Interviewer: The starting design is an antibody Fv against a HicA family toxin from a type II toxin-antitoxin system in Nitrososphaerota.

Target: MSLYNHDWRKVIKILKKFGFDVTRQRGSHLILKKDGKIISVPRHSPIAMPTLRSILIQAGISENDFVKFL

Starting design: VH: QVQLQQPGTELVNPGASLKMSCKTSGYTFTEFDIHWVKQTPGQGLEWIGAIYPKSGDTSYSQKFKGKATLTTDTSSSTAYMQLSSLTSEDSAVYYCARKDDGYFDYWGQGTSVTVSS VL: QIVLTQSPSSLAVSVGEKVTLSCKSSQSLYFSDLNRNELAWYQQKSGRSPKLLLHWASTRASGVPDRFTGSGSGTDFTLTISSVKAEDLAVYYCQQDEEEPLTFGGGTKLEIK

Backbone model:
């Protein structure tokens, strides 16, 4: 259930299940794309809860749907 | 042309704090991380941490947590590193560097910090 | 954290000689999502900041002469200078970007006889 402090590798793995692909890296952030949506995910752990929420909003993924894969 | 400009030399007293700048030009400041690297003759290059100016996100090497604080001022395209509670072990050259797709493509000229004993 | 071990620590060679520098990583640097190795090489001349030579193990940065080549994957990486020039006097560092904290090798000092 919790978005609290997750590993970036786990976050990427779940975003890939939602159809995002890692396309490049800029600085310390991975750039993922799906159908014209572009999101940036920090390549460090933990990903803070506010940051993860922002990622999910930009990705169009509900928190409920995301937590099912934790 | 991308440039990262740092002050050349800083002389400081033990116990003081020092805030050093990394002024950038020639690119969109908010689109790239700025990383900081410490260099000493005996220990080579050590990564201190990074800041992503667009979000303010930071990460730090465990060794430098509590020692270094990274900030930015987007209006002046400048990154800052503050070192606290300075000792002679903090005497070093400190670089800022821009990170692109997995590598540091541009470096500042370095700030040489000397902490008087 | 990922430890990078460079060898030799120093060497001296004559102009025109071939030089091979080693960088070994304590963990694989292969990042499968981007199908690349997260390894860069830097040249640092005395009194100067580091300069990027190669990234992703073997891709030359813009303006870097083709006598500099990189090879290897996973844990074992090599920087080769095919015909050393006097201006190649420097310390050479490898650096990994696979995992924070980002780490550098201890460097190899190249001297010209």
């Amino acid at each position: 259930m919790s978005l609290y402090n997750h590993d970036w590798r786990k976050v990427i793995k779940i975003l890939k299940k939602f159809g995002f692909d890692v396309t490049r890296q800029r600085g310390s952030h991975l750039i993922l794309k799906k159908d014209g949506k572009i999101i940036s995910v920090p390549r460090h752990s933990p990903i803070a809860m506010p940051t993860l929420r922002s990622i999910l909003i930009q990705a169009g993924i509900s928190e409920n749907d995301f937590v099912k894969f934790l | 042309q991308v440039q990262l400009q740092q002050p050349g030399t800083e002389l400081v007293n033990p116990g003081a704090s020092l805030k050093m700048s990394c002024k950038t030009s020639g690119y969109t400041f908010t689109e790239f991380d700025i990383h900081w690297v410490k260099q000493t003759p005996g220990q080579g290059l050590e990564w201190i941490g990074a800041i992503y100016p667009k979000s303010g996100d930071t990460s730090y090497s465990q060794k430098f947590k509590g020692k270094a604080t990274l900030t930015t001022d987007t209006s002046s395209s400048t990154a800052y590193m503050q070192l606290s509670s300075l000792t002679s072990e903090d005497s070093a050259v400190y670089y800022c560097a821009r990170k692109d797709d997995g590598y540091f493509d541009y470096w500042g000229q370095g700030t040489s910090v000397t902490v008087s004993s | 954290q990922i430890v990078l071990t460079q060898s030799p620590s120093s060497l001296a060679v004559s102009v025109g000689e071939k030089v091979t520098l080693s960088c070994k990583s304590s963990q694989s640097l292969y990042f499968s999502d981007l199908n690349r190795n997260e390894l860069a090489w830097y040249q640092q001349k005395s009194g100067r900041s580091p300069k990027l030579l190669l990234h992703w193990a073997s891709t030359r940065a813009s303006g870097v002469p083709d006598r500099f080549t990189g090879s290897g994957s996973g844990t074992d990486f090599t920087l080769t200078i095919s015909s050393v020039k006097a201006e190649d006097l420097a310390v050479y560092y490898c650096q990994q970007d696979e995992e924070e904290p980002l780490t550098f090798g201890g460097g190899t000092k190249l001297e010209i006889k």

How does it sit?

Designer: Structures and binding outcomes here are all computed, with nothing measured. Numbering runs sequentially along each chain; binder residues are called heavy or light, and the rest are the target's.

The heavy chain covers the stretch from Gln25 to His29. Light Phe31 lies against Trp8, Leu30 and Arg43, and light Leu34 against the strand from Val22 to Arg24. Acidic binder residues pair with Arg9, Lys16, Arg26 and Arg43.

Interviewer: Does binding rise with heavy E31D and G102L plus light D33W and E38L?

Designer: No, it is predicted to fall sharply, and the model cannot place the variant reliably. The light mutations remove the acids paired with Lys16 and Arg43, while heavy E31D shortens the one reaching Arg26. Lost charge pairing is plausible, but no single mutation can be blamed.

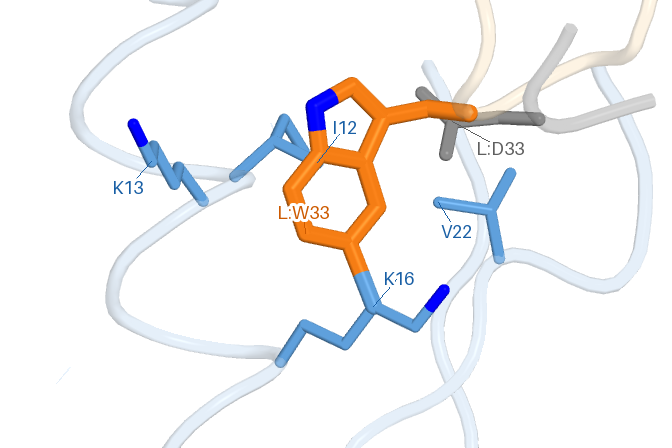
Light D33W near Ile12, Lys13, Lys16 and Val22, with the old side chain gray, the new one orange and target residues blue. Each close-up shows one of several predicted models, with close polar atoms joined by dashes; some don't hold up in repeat predictions, and the text doesn't count them.

Interviewer: If the binder carries heavy T58D, D101E and G102L with light F31I, does binding get stronger?

Designer: No, it is expected to weaken greatly, with no dependable pose. Isoleucine lacks the broad ring that light Phe31 lays against Trp8, and leucine adds bulk where heavy Gly102 grazes Gln25. Either could matter, as could the other mutations.

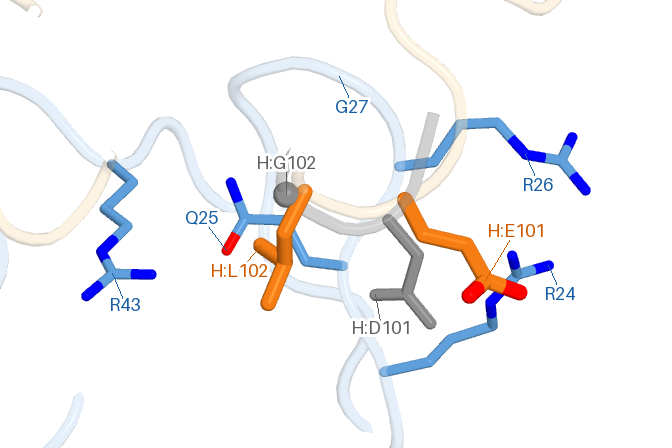
Heavy D101E and G102L near Gln25, Gly27 and Arg43, with the variant laid onto the earlier pose.

Interviewer: Is the interaction likely to be reinforced by heavy K99L and D101E with light E99D and E100Q?

Designer: Yes, the model has it reinforced, and this variant becomes the incumbent. Heavy Leu99 rests on Ser28, where lysine rested on Gly27. Heavy Glu101 trades a hydrogen bond to the Gln25 backbone for a backbone bond with Gly27. Light Asp99 keeps the Arg9 salt bridge and adds packing, and light Gln100 stays on His44, though heavy His35 loses its bond to Ser28. Removing a lysine near this basic surface may help, but the credit is shared.

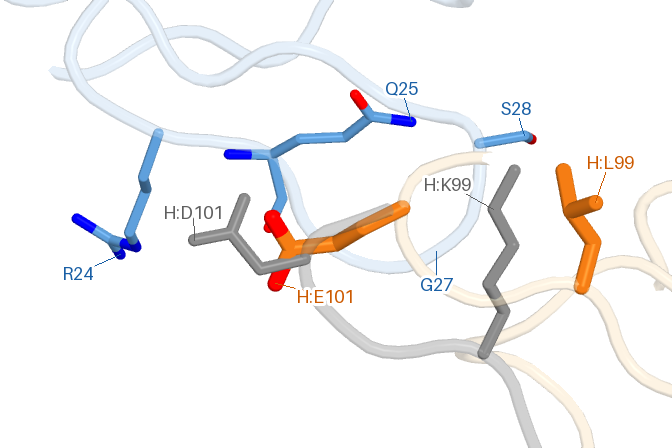
Heavy D101E and K99L beside Arg24, Gln25, Gly27 and Ser28.

Interviewer: How would you classify heavy E31D and L99V with light F31R and L34Y?

Designer: Strongly affinity-reducing in the prediction, without a trustworthy pose. Light F31R puts a positive charge at a position touching Arg43, and L34Y enlarges the residue on Val22 and Arg24. Repulsion and crowding are possible, though both heavy side chains also shorten.

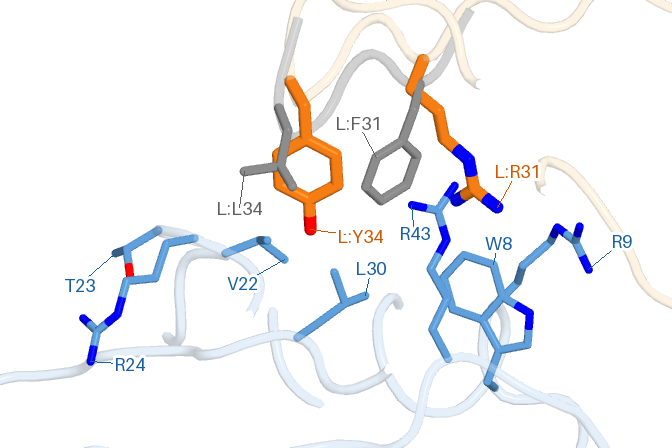
Light L34Y and F31R near Trp8, Val22, Arg24 and Arg43, with the variant laid onto the earlier pose.

Interviewer: What is the effect of heavy D57A with light L34V?

Designer: Negative, by a large predicted margin, and the binder's placement becomes uncertain. Alanine cannot make the side-chain hydrogen bond from heavy Asp57 to Thr51, and valine may be too short to cover the strand as light Leu34 does.

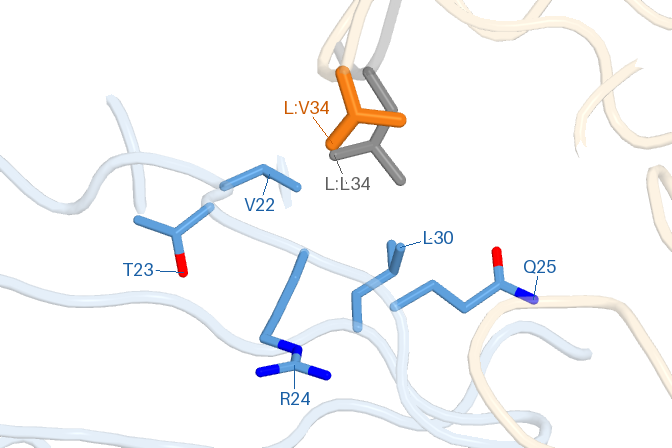
Light L34V beside Val22, Thr23, Arg24 and Leu30.

Interviewer: Does binding rise after heavy D100G and light Q100E?

Designer: No, computed binding falls. Heavy position 100 loses its hydrogen bond to the Gly27 backbone, and light Glu100 only brushes His44, where glutamine packs. Even on a basic target, an added acid need not find a partner.

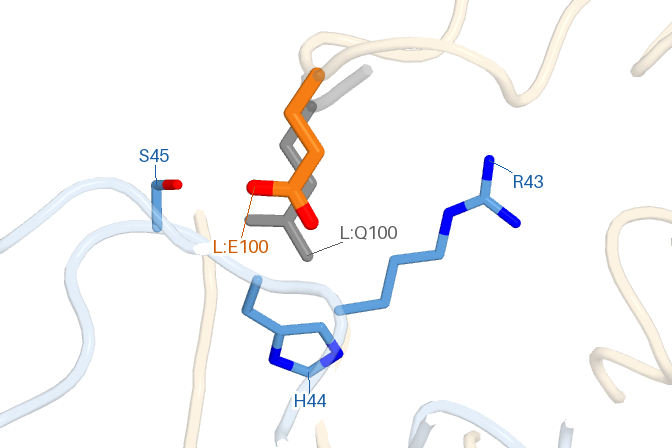
Light Q100E near Arg43, His44 and Ser45.

Interviewer: Would heavy D100G with light E98V make binding stronger?

Designer: No, the model has it weakening. Heavy Gly100 bonds to Gly27 backbone to backbone, and light Val98 bonds to Arg43 through its own backbone, but the light Glu98 salt bridge to Arg43 is gone. That may be the cost, although both variants carrying heavy D100G do worse.

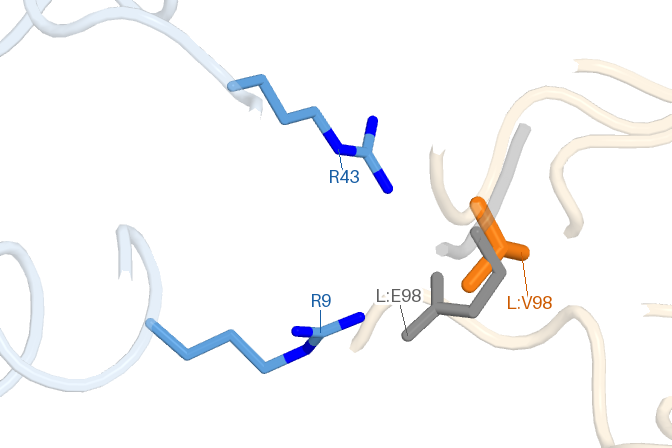
Light E98V with Arg9 and Arg43.

Interviewer: Are heavy Y52T and light D99E likely to reinforce the interaction?

Designer: No, they are predicted to undermine it. Threonine hardly reaches His29, which the heavy Tyr52 ring covers. Light Glu99 retains the Arg9 salt bridge without aspartate's packing. Both mutations seem to loosen the fit.

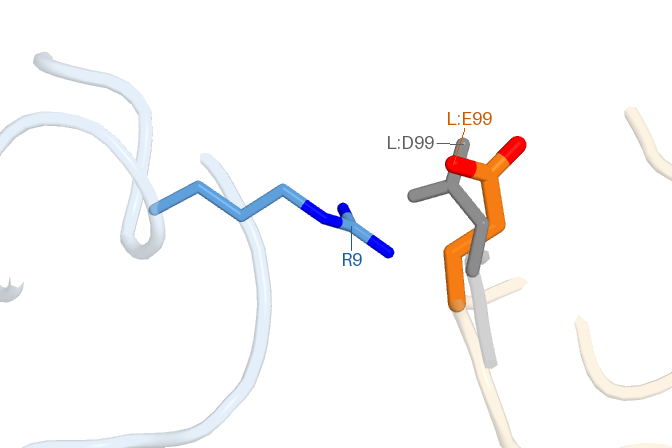
Light D99E beside Arg9.

Interviewer: Is heavy D100E with light D97N affinity-enhancing, affinity-reducing or neutral?

Designer: Affinity-enhancing, as modelled, and both mutations carry forward. Heavy Glu100 holds Gly27 through a backbone bond, light Asn97 just skims Gln25 and Arg43, and light Asp99 gains packing on Trp8. The direct contacts change too little to explain the gain clearly.

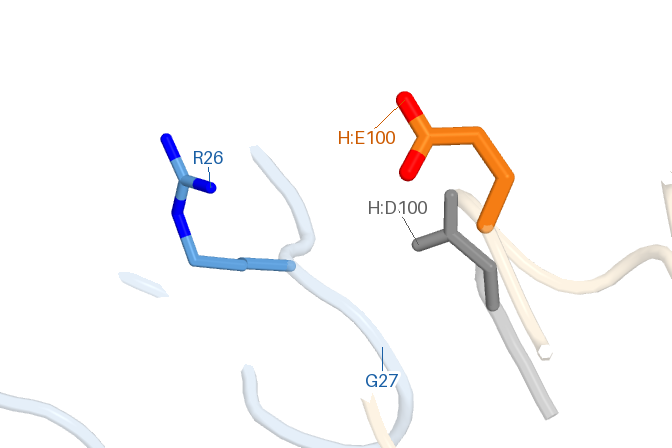
Heavy D100E next to Arg26 and Gly27.

Interviewer: What is the effect of heavy D33E and D57E?

Designer: Positive, in the prediction, making this the new incumbent. Heavy Glu33 preserves the packing on Gly27 and Ser28 and the hydrogen bonding to Ser28. Heavy Asp57 only grazes the target in the preceding incumbent, whereas Glu57 hydrogen-bonds to His29 and His44. The extra reach probably helps, though it is not tested alone. Meanwhile heavy Leu99 leaves Ser28, and heavy Glu101 loses a salt bridge to Arg24.

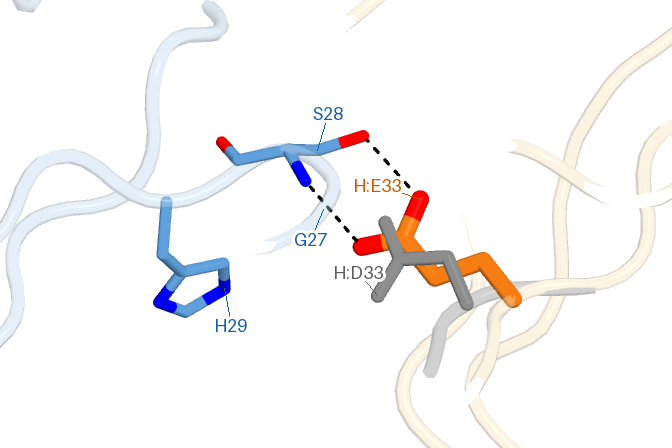
Heavy D33E beside Gly27, Ser28 and His29.

Interviewer: Does binding rise with heavy G102R and light D33F, R36I and E98R?

Designer: No, it drops steeply in the model. Light Phe33 spreads over the helix around Ile12 but gives up the Lys16 salt bridge, and light Ile36 loses a hydrogen bond to Gln25. Light Arg98 forfeits the bridges to Arg9 and Arg43, and both new arginines sit near Arg43. Unfavorable charge apparently outweighs the added packing.

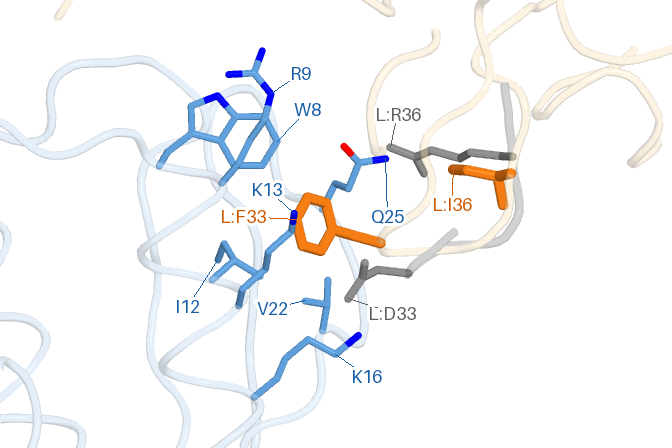
Light D33F and R36I near Trp8, Ile12, Lys16, Val22 and Gln25.

Interviewer: If the binder carries heavy L99I and light R36H, does it bind more strongly?

Designer: No, it is expected to bind more weakly. Heavy Ile99 still rests on Gly27, but light His36 has no lasting target contact, and heavy Glu101 comes off Gln25. The hydrogen bond from light Arg36 to Gln25 may be worth the like charge near Arg43.

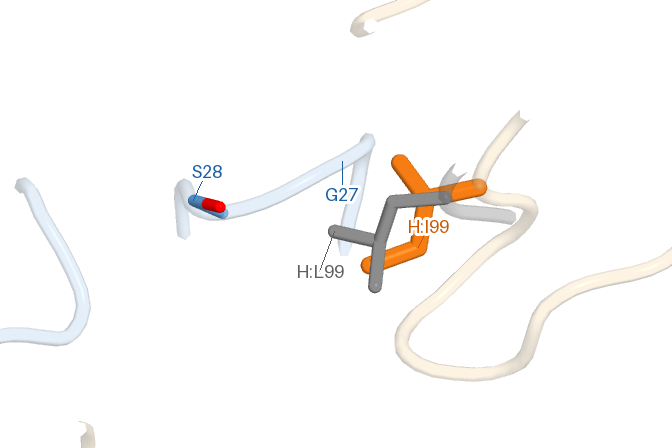
Heavy L99I against Gly27 and Ser28.

Interviewer: Is the interaction likely to be reinforced by heavy G102L and light F31M?

Designer: No, it is predicted to be badly undermined, leaving no credible pose. Flexible methionine may be a poor substitute for the ring among Trp8, Leu30 and Arg43, or leucine may crowd Gln25 and Gly27. Neither position is ever changed alone, so the cause remains open.

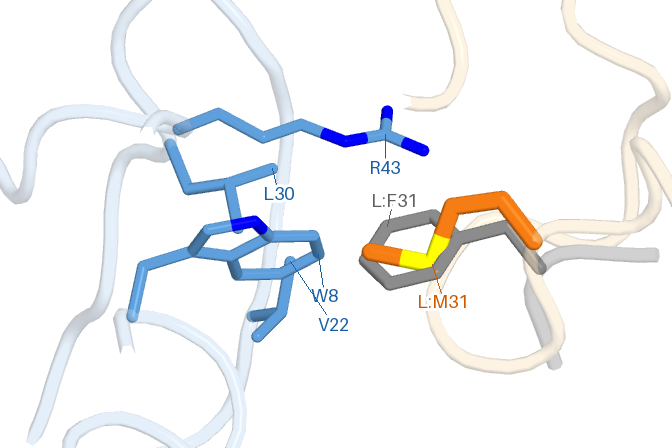
Light F31M among Trp8, Val22, Leu30 and Arg43.

Interviewer: How do you classify light L34Q with light Q100N?

Designer: Heavily affinity-reducing, by prediction. Light Gln34 stays on Val22 and bonds to its backbone but leaves Thr23 and Arg24, suggesting that leucine's broader cover matters more. Light Asn100 still meets His44. Across the interface, heavy Glu33 loses its packing on Gly27 and heavy Glu57 its bond to His29.

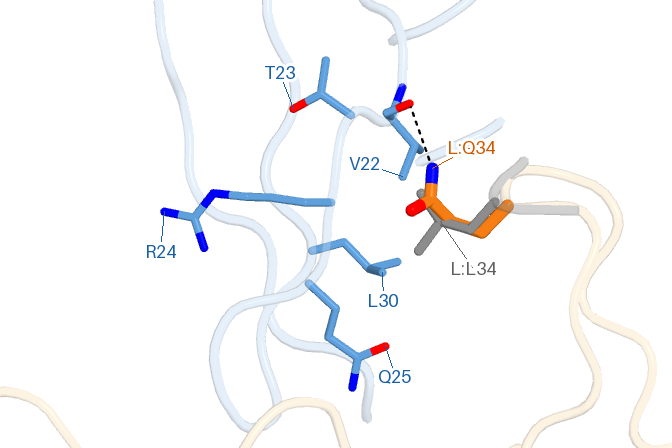
Light L34Q along Val22, Thr23 and Arg24.

Interviewer: And heavy H35Q with light D99Y?

Designer: Negative, with a large computed loss. Light Tyr99 lies on Arg9 but lacks aspartate's salt bridge there and its hydrogen bond to Trp8. Heavy Gln35 gives up only a faint touch on Ser28, yet heavy Glu33 and Glu57 lose part of their hold on the Gly27 to His29 stretch. Either mutation could contribute.

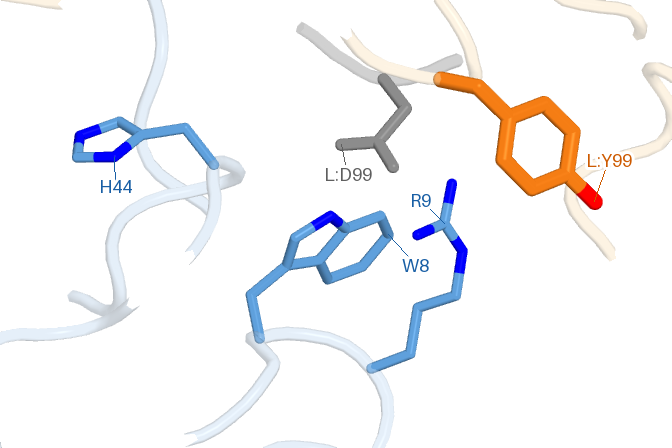
Light D99Y near Trp8, Arg9 and His44.

Interviewer: Does binding rise after light D33Q, R36N, E38D and Q100N?

Designer: No, it is predicted to fall a long way, with no settled pose. The mutations neutralize the partner of Lys16 and shorten the side chains reaching Gln25, Arg43 and His44. Keeping these positions polar does not seem to be enough.

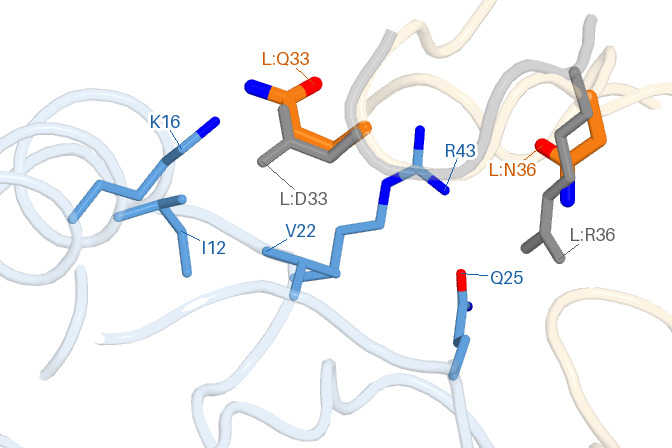
Light D33Q and R36N near Lys16, Val22, Gln25 and Arg43.

Interviewer: Would light D33L and N97M strengthen binding?

Designer: No, modelled binding weakens. Light Leu33 still touches Lys16 and Val22 but cannot form the salt bridge, and light Leu34 slips off Thr23. Light position 97 makes little contact either way, so the missing charge is the likelier cause, consistent with the other replacements of light Asp33.

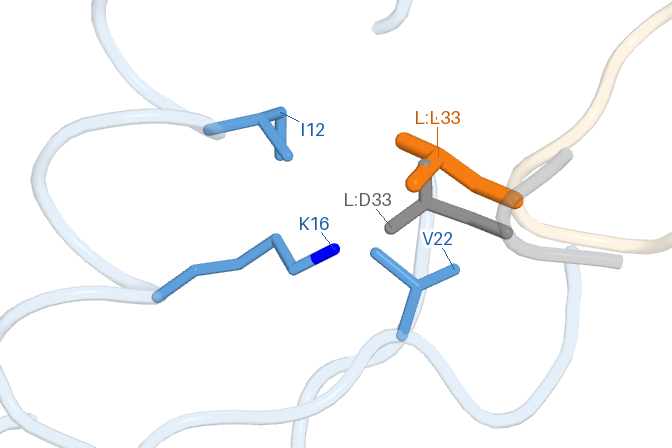
Light D33L beside Ile12, Lys16 and Val22.

Interviewer: Are light D99E and Q100E likely to reinforce the interaction?

Designer: No, the prediction has it severely undermined. Light Glu99 keeps the Arg9 salt bridge but loses the packing there and all contact with Trp8. Light Glu100 remains on His44, while heavy Glu57 loses its bond to His29. The shorter acid at light 99 appears to fit better, although the two mutations act together.

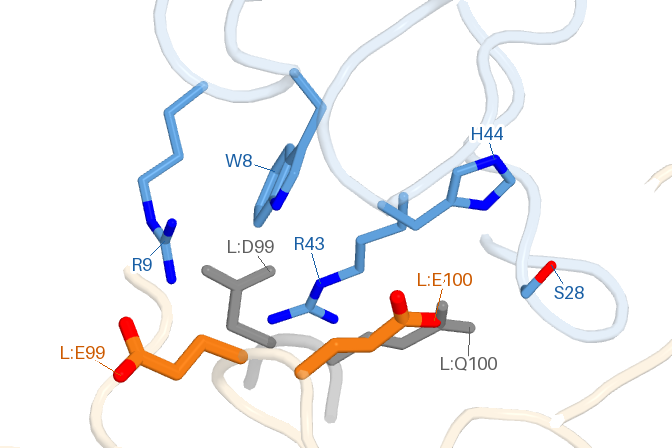
Light D99E and Q100E near Trp8, Arg9, Arg43 and His44.

Interviewer: Which design comes out best overall?

Designer: The one carrying heavy D33E, D57E, K99L, D100E and D101E with light D97N, E99D and E100Q. Its predicted binding is far better than the start's, and its interface is modelled with confidence.

Final design: VH: QVQLQQPGTELVNPGASLKMSCKTSGYTFTEFEIHWVKQTPGQGLEWIGAIYPKSGETSYSQKFKGKATLTTDTSSSTAYMQLSSLTSEDSAVYYCARLEEGYFDYWGQGTSVTVSS VL: QIVLTQSPSSLAVSVGEKVTLSCKSSQSLYFSDLNRNELAWYQQKSGRSPKLLLHWASTRASGVPDRFTGSGSGTDFTLTISSVKAEDLAVYYCQQNEDQPLTFGGGTKLEIK

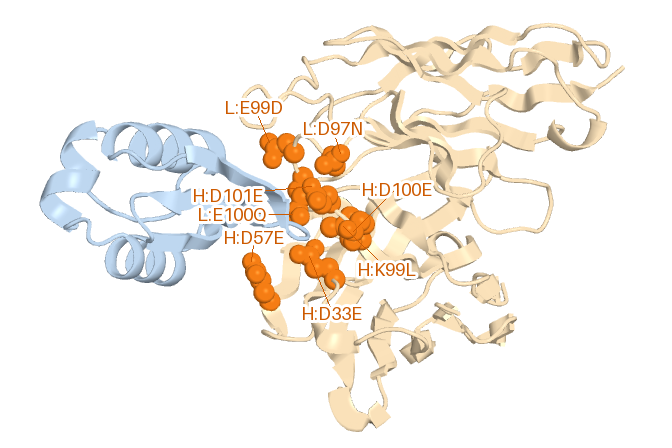
The whole final complex, with the target pale blue, the binder pale orange and side chains that differ from the start as orange spheres.

Interviewer: What does this target want from a binder?

Designer: The predictions favor well-placed acids of the right length: aspartate at light 33 for Lys16, aspartate at light 99 for Arg9 and Trp8, and glutamates at light 38 and 98 for Arg43. Glutamate also suits heavy 33 on Ser28, heavy 57 between His29 and His44, and heavy 100 and 101 by Gly27 and Gln25.

For packing, they favor phenylalanine at light 31, leucine at light 34 and heavy 99, and glutamine at light 100, with light Arg36 bonding to Gln25. They disfavor bulk at heavy 102, new positive charge near Arg43, and trading salt bridges for hydrophobic contact. Every mutation comes in combination, so these preferences remain inferences.